# A minibinder against a glutamine amidotransferase domain

The binder covers a surface made up of the target's N-terminal segment, an exposed β-strand edge, a charged loop and the face of a C-terminal helix. The target is a glutamine amidotransferase domain-containing protein from the TACK group of archaea, and the binder has 83 residues. All structures, and every gain, loss or lack of change described here, are estimated by computation rather than measured.

Target sequence: MDFIPRCEVPLLGVCFGHQLLCTAFGAKTASLPNPVIDRFEQVNVIQTGDILSRFRKGQVVPLAEYHNDYVLKDSLENAGFNLIADSPSCEVEAVKHKNRLFFGVQFHPERITIGNETHPEGHQIIDNFYCNNVKRLGI

Starting binder: MKKEKPHGAIILGQDGPEFDKERSIKDAEEMEKYLQKILKKDPKAKDKKVKLYKNEEDLKKDGLTLDTLYELIKEAVFAVYIN

In silico complex, binder last:
Amino acid sequence: MDFIPRCEVPLLGVCFGHQLLCTAFGAKTASLPNPVIDRFEQVNVIQTGDILSRFRKGQVVPLAEYHNDYVLKDSLENAGFNLIADSPSCEVEAVKHKNRLFFGVQFHPERITIGNETHPEGHQIIDNFYCNNVKRLGI
Amino acid sequence: MKKEKPHGAIILGQDGPEFDKERSIKDAEEMEKYLQKILKKDPKAKDKKVKLYKNEEDLKKDGLTLDTLYELIKEAVFAVYIN
């Protein structure tokens, strides 16, 4: 049984969890021609607010990635998700469900350092998720 | 009147088609570490804990199954599905 449609608390799906979140509502996935192996990707903000608060529309944000599969952009509408970020390697980097406190990100916001390169923006996204969907709503 | 939930957050790790399962565990542990930091900074949540299930085997160790996962998630303020 898939718990995702029945989940009654705020939910953040990360990488494979993002893909499972999207497919639980009817989205589709495919494999990349070449895997993204442990690097910062240049993620473009399409829609600011909520988990992307404090970033601007069109801002490019360096976020850690390690994945082979991705969610198909043209499958999001039927699944009830808004696209909120993309990148040169991946057409769906972040999504928000239209009616639920459910968010998906293809990147790994928990990982801010790869080798000698550090970019803290992933932690800001986790902070935004908590502040706007958990803390503000009166836990 | 809401009943106080025993968990601040639950992190569910998934054995997926990842290239490196050791990396998946480390990523889930990094998320656990950061979420615990966030909870500690919030006066209303500072005593709440993050509970990590790295995979289905971890669920089984606590006597849980995928069929009971919905009830598990209800015991948390929010959830993260990772890997």
């Amino acid at each position: 049984m898939d718990f995702i449609p029945r989940c009654e608390v705020p939910l953040l799906g990360v990488c494979f969890g993002h893909q499972l979140l999207c497919t639980a509502f009817g989205a589709k996935t495919a494999s990349l021609p070449n895997p993204v192996i442990d690097r910062f990707e240049q993620v473009n903000v399409i829609q600011t607010g909520d988990i992307l608060s404090r970033f601007r529309k069109g801002q490019v944000v360096p976020l850690a990635e390690y994945h082979n599969d991705y969610v198909l952009k043209d499958s999001l509408e039927n699944a009830g998700f808004n696209l909120i970020a993309d990148s040169p390697s991946c057409e769906v980097e972040a999504v928000k469900h239209k009616n639920r406190l459910f968010f998906g990100v293809q990147f790994h916001p928990e990982r801010i350092t790869i080798g000698n390169e550090t970019h803290p923006e992933g932690h800001q996204i986790i902070d935004n998720f908590y502040c706007n969907n958990v803390k503000r709503l009166g836990i | 009147m809401k009943k106080e939930k025993p968990h601040g957050a639950i992190i569910l790790g998934q054995d997926g088609p990842e290239f490196d399962k050791e990396r998946s565990i480390k990523d889930a542990e990094e998320m656990e570490k950061y979420l615990q930091k966030i909870l500690k900074k919030d006066p209303k949540a500072k005593d709440k804990k993050v509970k990590l299930y790295k995979n289905e085997e971890d669920l089984k160790k606590d006597g849980l199954t995928l069929d009971t996962l919905y009830e598990l998630i209800k015991e948390a303020v929010f959830a993260v599905y990772i890997n």

Initially, the binder's third strand pairs with the target backbone from Pro10 to Val14. Its first helix runs past target Glu110 and Arg111 to Ile126 and Tyr130, while its third helix lies beside target Phe3. Each mutant is built from and compared with the current lead, at first the starting design.

## The paired strand and nearby loops

The first mutant changes aspartate 27 to asparagine, aspartate 47 to glycine, alanine 79 to isoleucine and isoleucine 82 to alanine, and predicted binding is essentially unchanged. Binder Ile79 keeps the backbone hydrogen bonds to target Pro10 and Leu12 and adds contact with Leu11, while binder Ala82 nearly loses target Val14. Binder Asn27 trades a salt bridge to target Arg111 for a hydrogen bond to His108. Gains and losses may cancel, and the starting design stays.

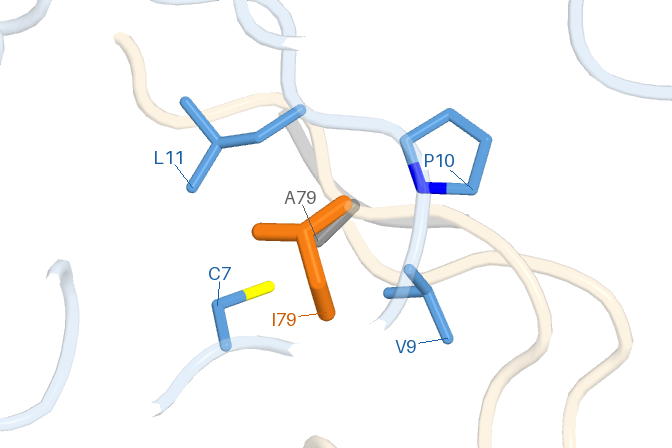
Alanine 79 to isoleucine near target Cys7, Val9, Pro10 and Leu11, with the old side chain gray, the new one orange and target residues blue. Only one of the repeated predictions is pictured each time, with dashes for its possible hydrogen bonds; only those that persist from model to model count as bonds in the text.

Changing aspartate 42 to serine, alanine 76 to isoleucine, phenylalanine 78 to isoleucine and isoleucine 82 to phenylalanine sharply reduces predicted binding. Binder Phe78 had nestled among target Pro10, Phe129, Tyr130 and Val134. In a shifted pose, Ile78 instead makes backbone bonds to Pro10 and Leu12, suggesting that the strand has slipped. Binder Ser42 also lacks the aspartate's hydrogen bond to target Tyr130.

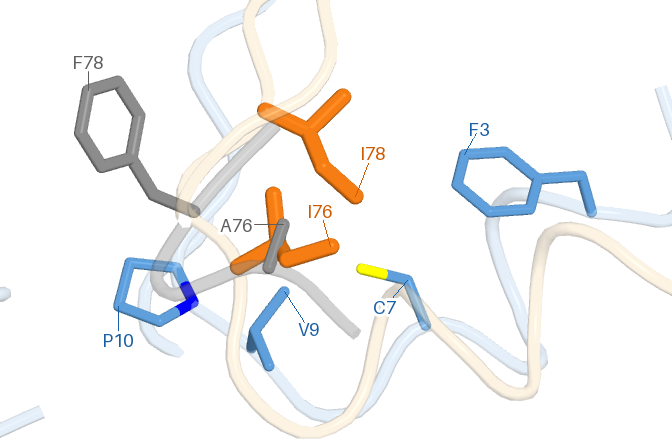
Phenylalanine 78 to isoleucine and alanine 76 to isoleucine near target Phe3, Cys7, Val9 and Pro10, with the old binder overlaid on the new pose.

With glutamate 18 to alanine and leucine 66 to isoleucine, predicted binding is about the same and the lead is retained. Both are peripheral loop positions: binder Glu18 had no stable contact, and binder Leu66 only grazed target Met1.

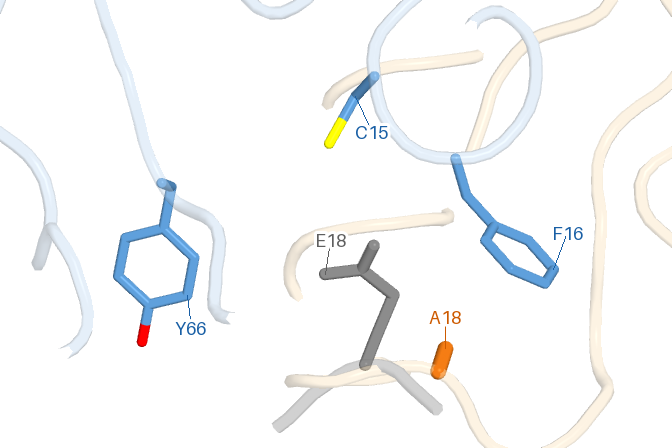
Glutamate 18 to alanine, with target Cys15, Phe16 and Tyr66.

A mutant combining isoleucine 38 to valine, aspartate 42 to proline, alanine 79 to histidine and isoleucine 82 to phenylalanine has greatly reduced predicted binding. The pose shifts, and binder position 79 loses its backbone pairing, perhaps because a polar ring fits poorly along this hydrophobic strand. Binder Val38 no longer reaches target Ile126, and binder Pro42 gives up target Tyr130 and Lys135.

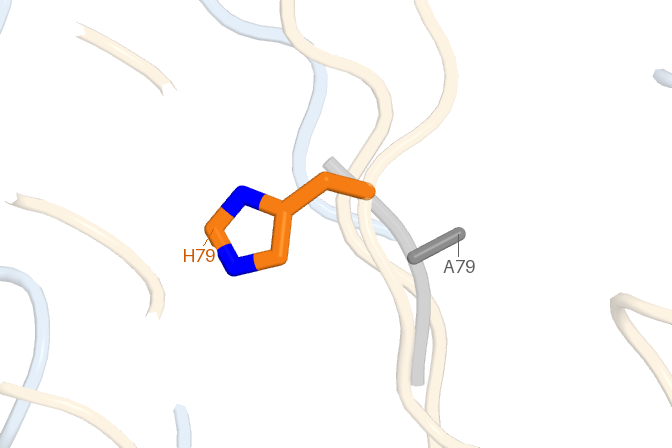
Alanine 79 to histidine, with the old binder overlaid on the new pose and no target residue close enough to draw.

## The binder's first helix

Aspartate 27 to asparagine together with tyrosine 34 to leucine leaves predicted binding effectively unchanged, so neither is kept. Binder Leu34 still rests against target His123 and Ile126 but cannot make the tyrosine's hydrogen bond to Asp127. Nonpolar contact may be enough here. Binder Asn27 touches target Glu110 without the former like-charge repulsion, but loses Arg111.

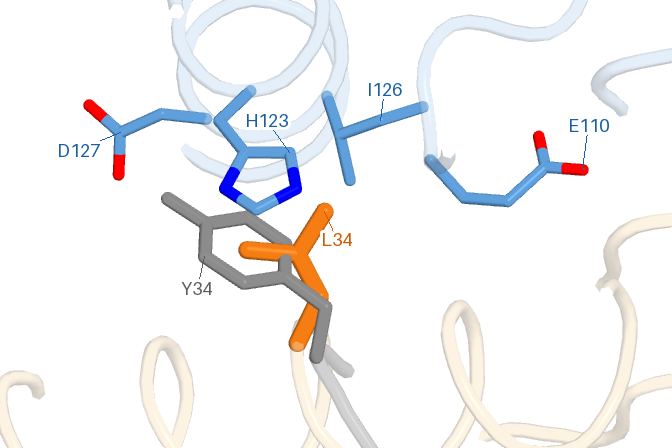
Tyrosine 34 to leucine, with target Glu110, His123, Ile126 and Asp127.

Phenylalanine 19 to asparagine plus methionine 31 to lysine reduces predicted binding steeply. Binder Lys31 forms a salt bridge with target Glu110 and touches Val14, but abandons the methionine's contact with Ile126. Placing a charge beside hydrophobic surface may cost more than the ion pair returns. Binder position 19 also loses target Pro35 and Asn68, so the cause is not isolated.

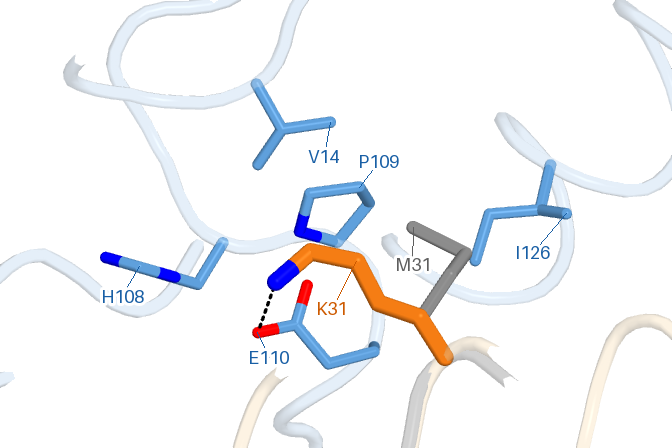
Methionine 31 to lysine, with target Val14, His108, Pro109, Glu110 and Ile126.

When glutamate 30 to alanine is paired with leucine 39 to lysine, predicted binding is reduced. Binder Ala30 still touches target Glu110, whereas binder Lys39 hardly meets target Tyr130, against which the leucine sat. That lost hydrophobic contact is a plausible cause.

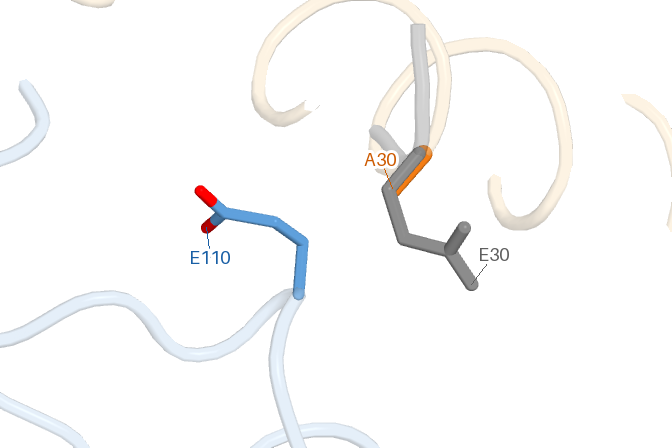
Glutamate 30 to alanine, beside target Glu110.

## Around the target's N-terminus

Tyrosine 70 to histidine and tyrosine 81 to arginine together improve predicted binding, and this mutant becomes the current lead. Binder Arg81, in the third strand, preserves the backbone bonds to target Leu12 and Val14 and the contacts with Phe3, Gly17 and Leu20. It loses target Ile4 but gains a salt bridge to Asp2. Arginine's long aliphatic stem and charged tip plausibly suit this mixed site. Binder His70, in the third helix, keeps target Arg6 and releases Glu8; its contribution cannot be separated.

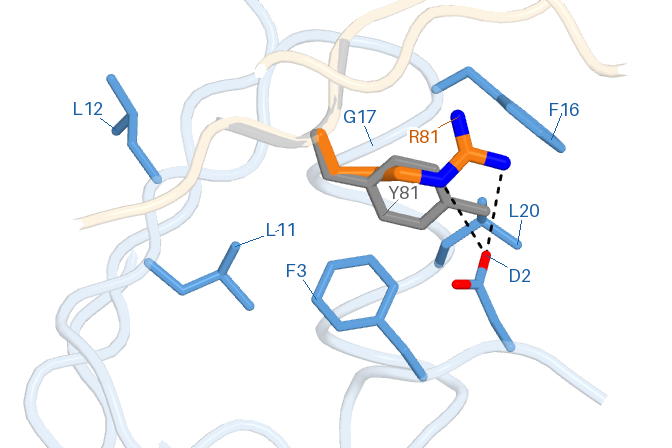
Tyrosine 81 to arginine, with target Asp2, Phe3, Leu11, Leu12, Phe16, Gly17 and Leu20.

Aspartate 27 to asparagine with arginine 81 to phenylalanine reduces predicted binding. Binder Phe81 retains the strand pairing and nonpolar contacts and adds target Met1, but cannot form the salt bridge to Asp2. Binder Asn27 hydrogen-bonds to target His108. Since Asn27 has appeared in neutral mutants, position 81 is the likelier cause.

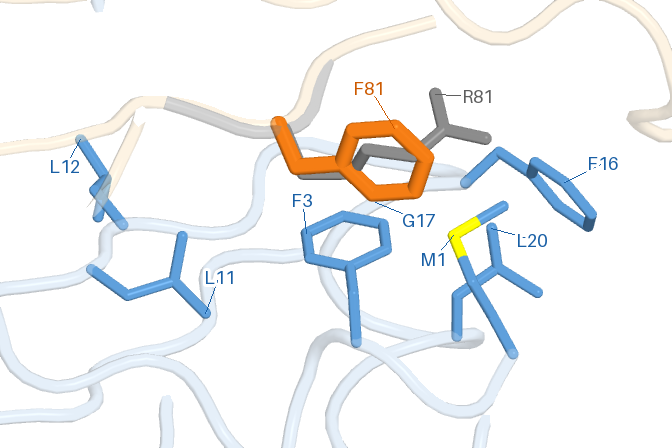
Arginine 81 to phenylalanine, with target Met1, Phe3, Leu11, Leu12, Phe16, Gly17 and Leu20.

The next mutant carries leucine 12 to proline, phenylalanine 19 to tyrosine, tyrosine 34 to phenylalanine and leucine 69 to tyrosine; its predicted binding is strongly reduced. Binder Pro12 loses target Phe3 and, lacking an amide hydrogen, may disturb the binder's first strand. Binder Tyr69 still touches Phe3, and binder Tyr19 loses target Tyr66. Binder Phe34 drops the hydrogen bond to target Asp127, although that loss was tolerated with leucine.

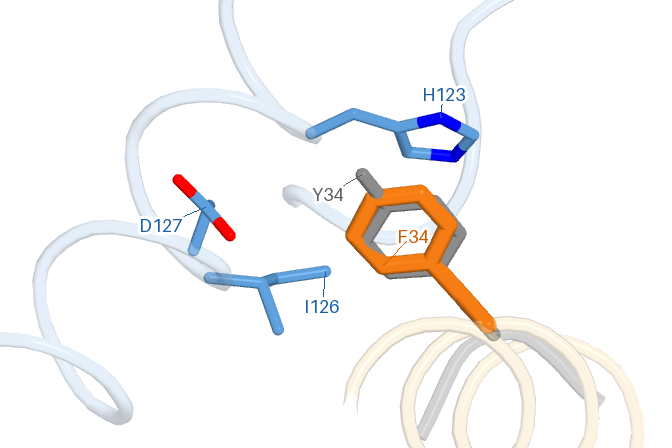
Tyrosine 34 to phenylalanine, with target His123, Ile126 and Asp127.

Lysine 5 to arginine, glutamate 18 to aspartate, isoleucine 73 to leucine and alanine 79 to arginine also reduce predicted binding by a large margin. The binder takes a different pose, in which none of these residues holds a stable contact. Binder position 73 leaves target Phe3 and position 79 loses its strand pairing. As with histidine, a bulky polar side chain at 79 may be incompatible with the site.

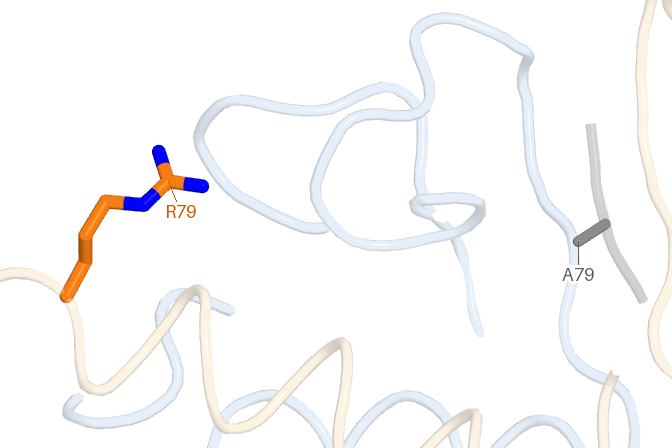
Alanine 79 to arginine, with the old binder overlaid on the new pose and no target residue within drawing range.

## The charged loop and the strand edge

Histidine 7 to tyrosine, glycine 16 to aspartate, phenylalanine 19 to tyrosine and glutamate 30 to leucine give improved predicted binding, and all are carried into the current lead. Only binder Leu30 makes stable contact, lying against target Glu110 and Arg111. It removes an acid from beside Glu110 and may cover the aliphatic parts of both side chains. Elsewhere, binder Asp67 gains hydrogen bonds to target Met1 and Arg6, and binder His70 reaches target Phe3. No single replacement can be credited.

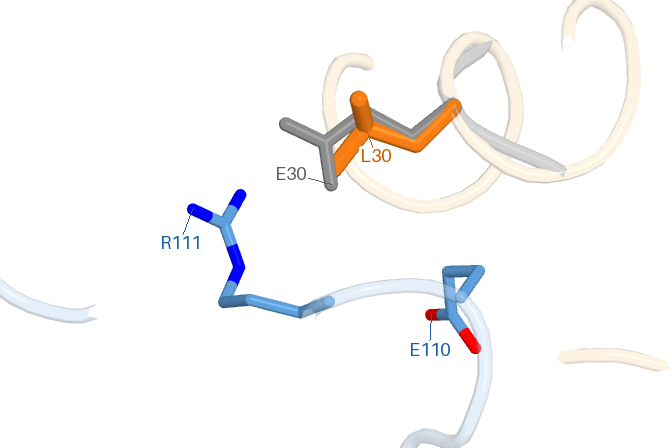
Glutamate 30 to leucine, with target Glu110 and Arg111.

Predicted binding is virtually unchanged by glutamine 14 to leucine with aspartate 27 to asparagine, and the lead stands. Binder Leu14 meets target Phe16 as the glutamine did. Binder Asn27 only brushes target His108, Glu110 and Arg111; losing attraction to Arg111 may be offset by relieving repulsion from Glu110.

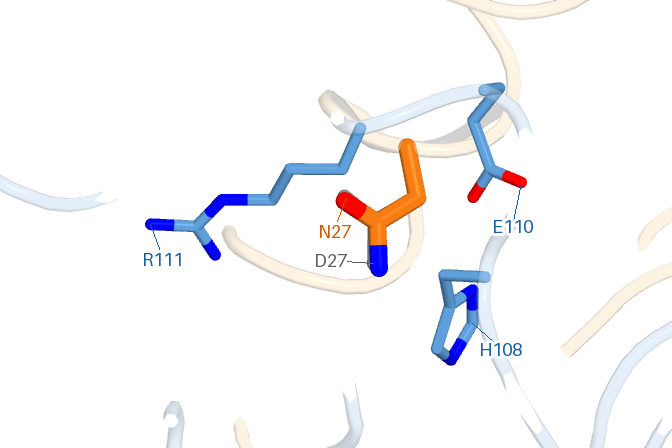
Aspartate 27 to asparagine, with target His108, Glu110 and Arg111.

Lysine 26 to phenylalanine, isoleucine 38 to valine, alanine 79 to methionine and arginine 81 to glutamine reduce predicted binding. Strand pairing survives, and binder Phe26 and Met79 gain target Arg111 and Phe3, respectively. However, the shorter binder Gln81 loses target Phe3 and Leu20, binder Val38 loses target Ile126, and binder Asp67 detaches from target Met1 and Arg6. These losses appear to outweigh the additions.

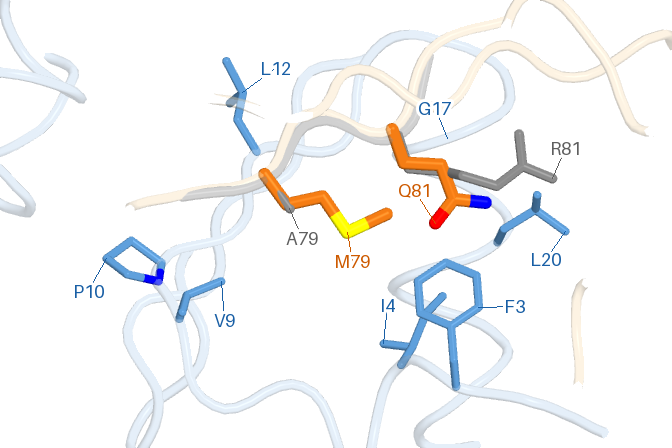
Arginine 81 to glutamine and alanine 79 to methionine, with target Phe3, Ile4, Val9, Pro10, Leu12, Gly17 and Leu20.

## The third helix, its preceding loop and other contacts

For leucine 35 to tyrosine, lysine 44 to alanine, leucine 66 to lysine and aspartate 67 to asparagine, predicted binding is severely reduced. Binder Tyr35 gains contact with target Ile126 and Tyr130, and binder Lys66 pairs with target Asp2. But neutral Asn67 loses the aspartate's salt bridge to target Arg6 and its hydrogen bonds, and binder Leu69, His70 and Arg81 all lose target Phe3. A loosened hold on the target's N-terminus is a likely explanation.

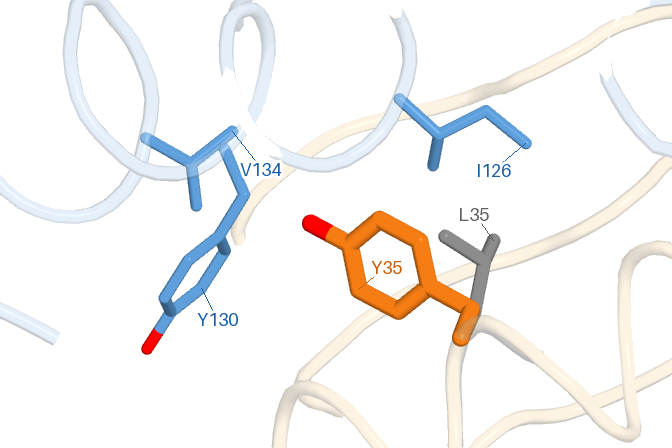
Leucine 35 to tyrosine, with target Ile126, Tyr130 and Val134.

A mutant with tyrosine 19 to serine, arginine 23 to isoleucine, tyrosine 34 to lysine and alanine 79 to leucine shows reduced predicted binding. Binder Ile23 keeps target Tyr66 but forfeits the salt bridge to Asp38, and binder Asp67 again releases target Met1 and Arg6. Binder Lys34 gains a salt bridge to target Asp127, and binder Leu79 touches target Phe3 and Leu11, apparently without compensating.

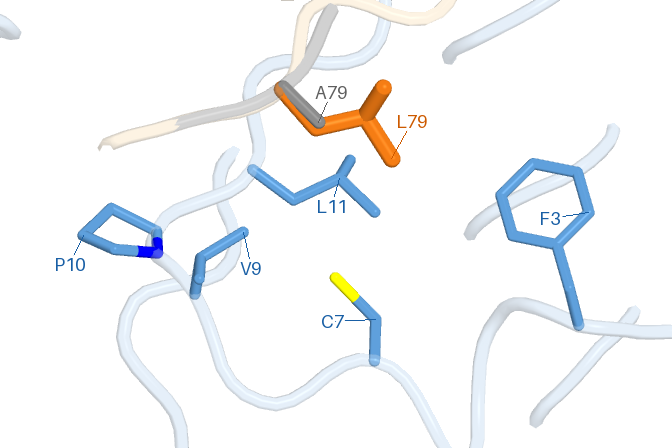
Alanine 79 to leucine, with target Phe3, Cys7, Val9, Pro10 and Leu11.

Leucine 66 to tyrosine combined with arginine 81 to phenylalanine reduces predicted binding. Binder Tyr66 only skims target Phe3. Binder Phe81 turns from target Gly17 and Leu20 toward Ile4 and Leu11, and binder Asp67 loses its hydrogen bonds. The current lead's Arg81 no longer shows the salt bridge to target Asp2, so that interaction alone cannot explain arginine's apparent advantage.

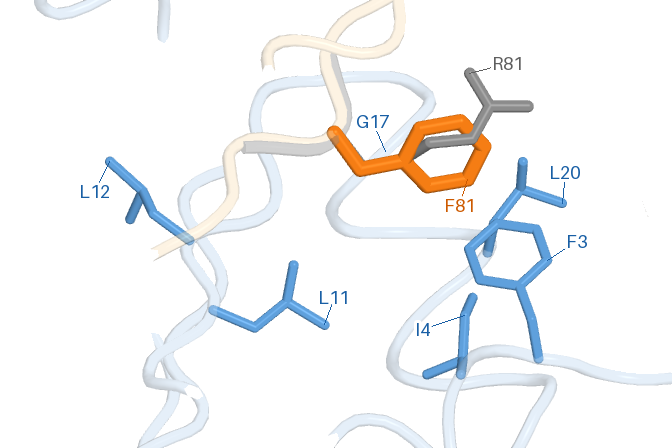
Arginine 81 to phenylalanine, with target Phe3, Ile4, Leu11, Leu12, Gly17 and Leu20.

Aspartate 27 to asparagine with leucine 66 to tyrosine leaves predicted binding roughly unchanged and is not adopted. Binder Asn27 hydrogen-bonds to target His108. Binder Tyr66 touches target Asp2 and forms a backbone bond with Phe3, while binder His70 and Arg81 lose Phe3. Tolerance of Tyr66 here points to Phe81 as the liability in the preceding mutant.

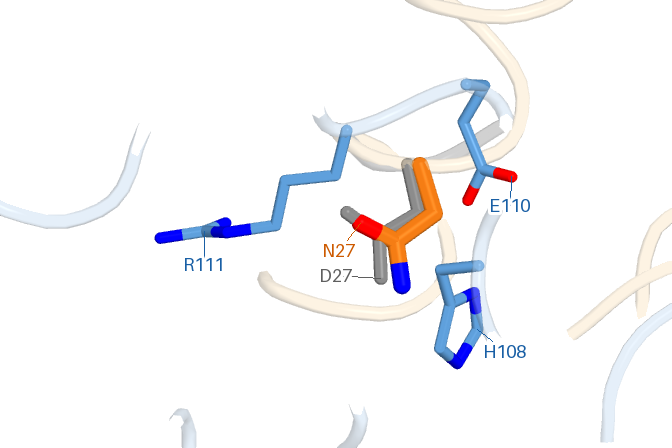
Aspartate 27 to asparagine, beside target His108, Glu110 and Arg111.

With leucine 39 to valine and histidine 70 to asparagine, predicted binding is reduced. Binder Val39 still contacts target Tyr130, and binder Asn70 keeps target Phe3 but loses Arg6. The smaller side chains may cover less surface, although contacts are both gained and lost elsewhere and do not clearly explain the result.

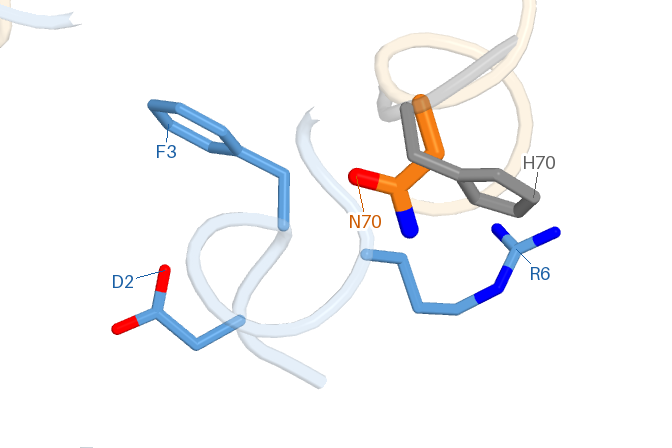
Histidine 70 to asparagine, with target Asp2, Phe3 and Arg6.

## What the target's surface favors

The best design overall carries Tyr7, Asp16, Tyr19, Leu30, His70 and Arg81. Its predicted binding is improved over the start, and its interface is modelled with confidence.

Final binder: MKKEKPYGAIILGQDDPEYDKERSIKDAELMEKYLQKILKKDPKAKDKKVKLYKNEEDLKKDGLTLDTLHELIKEAVFAVRIN

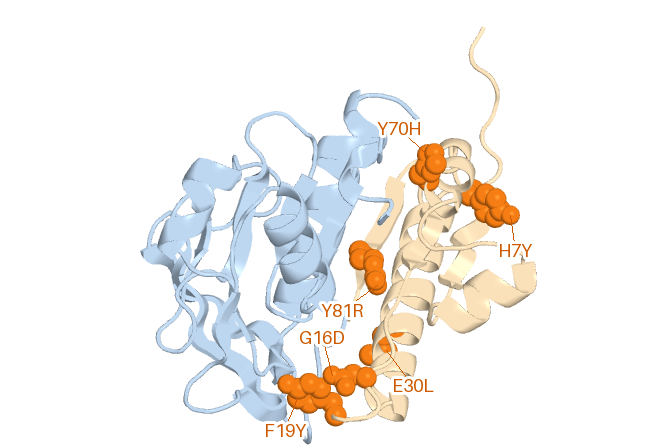
The final complex, with the target pale blue, the binder pale orange and side chains that differ from the start as orange spheres.

The predictions favor a binder strand paired with target Pro10, Leu12 and Val14 through positions 79, 81 and 83. Binder position 78 appears to suit an aromatic ring, 79 alanine or isoleucine, and 81 arginine over phenylalanine. At the target's N-terminus, they favor an acid at binder position 67 facing Arg6, with binder Leu12, Leu69, His70 and Ile73 gathered around Phe3.

Along the binder's first helix, they favor hydrophobic side chains at 31, 38 and 39 against target Ile126 and Tyr130, followed by binder Asp42 hydrogen-bonding to Tyr130. The best design also places Leu30 beside target Glu110 and Arg23 opposite target Asp38. Binder positions 14, 27 and 34 tolerate some variation.

The predictions disfavor mutants with histidine or arginine at binder position 79, phenylalanine at 82, proline at 12, lysine at 31 or 39, or shorter side chains at 38 and 42. Because replacements were always tested in combination, these preferences are inferences. A new salt bridge did not rescue predicted binding when established contacts were lost alongside it.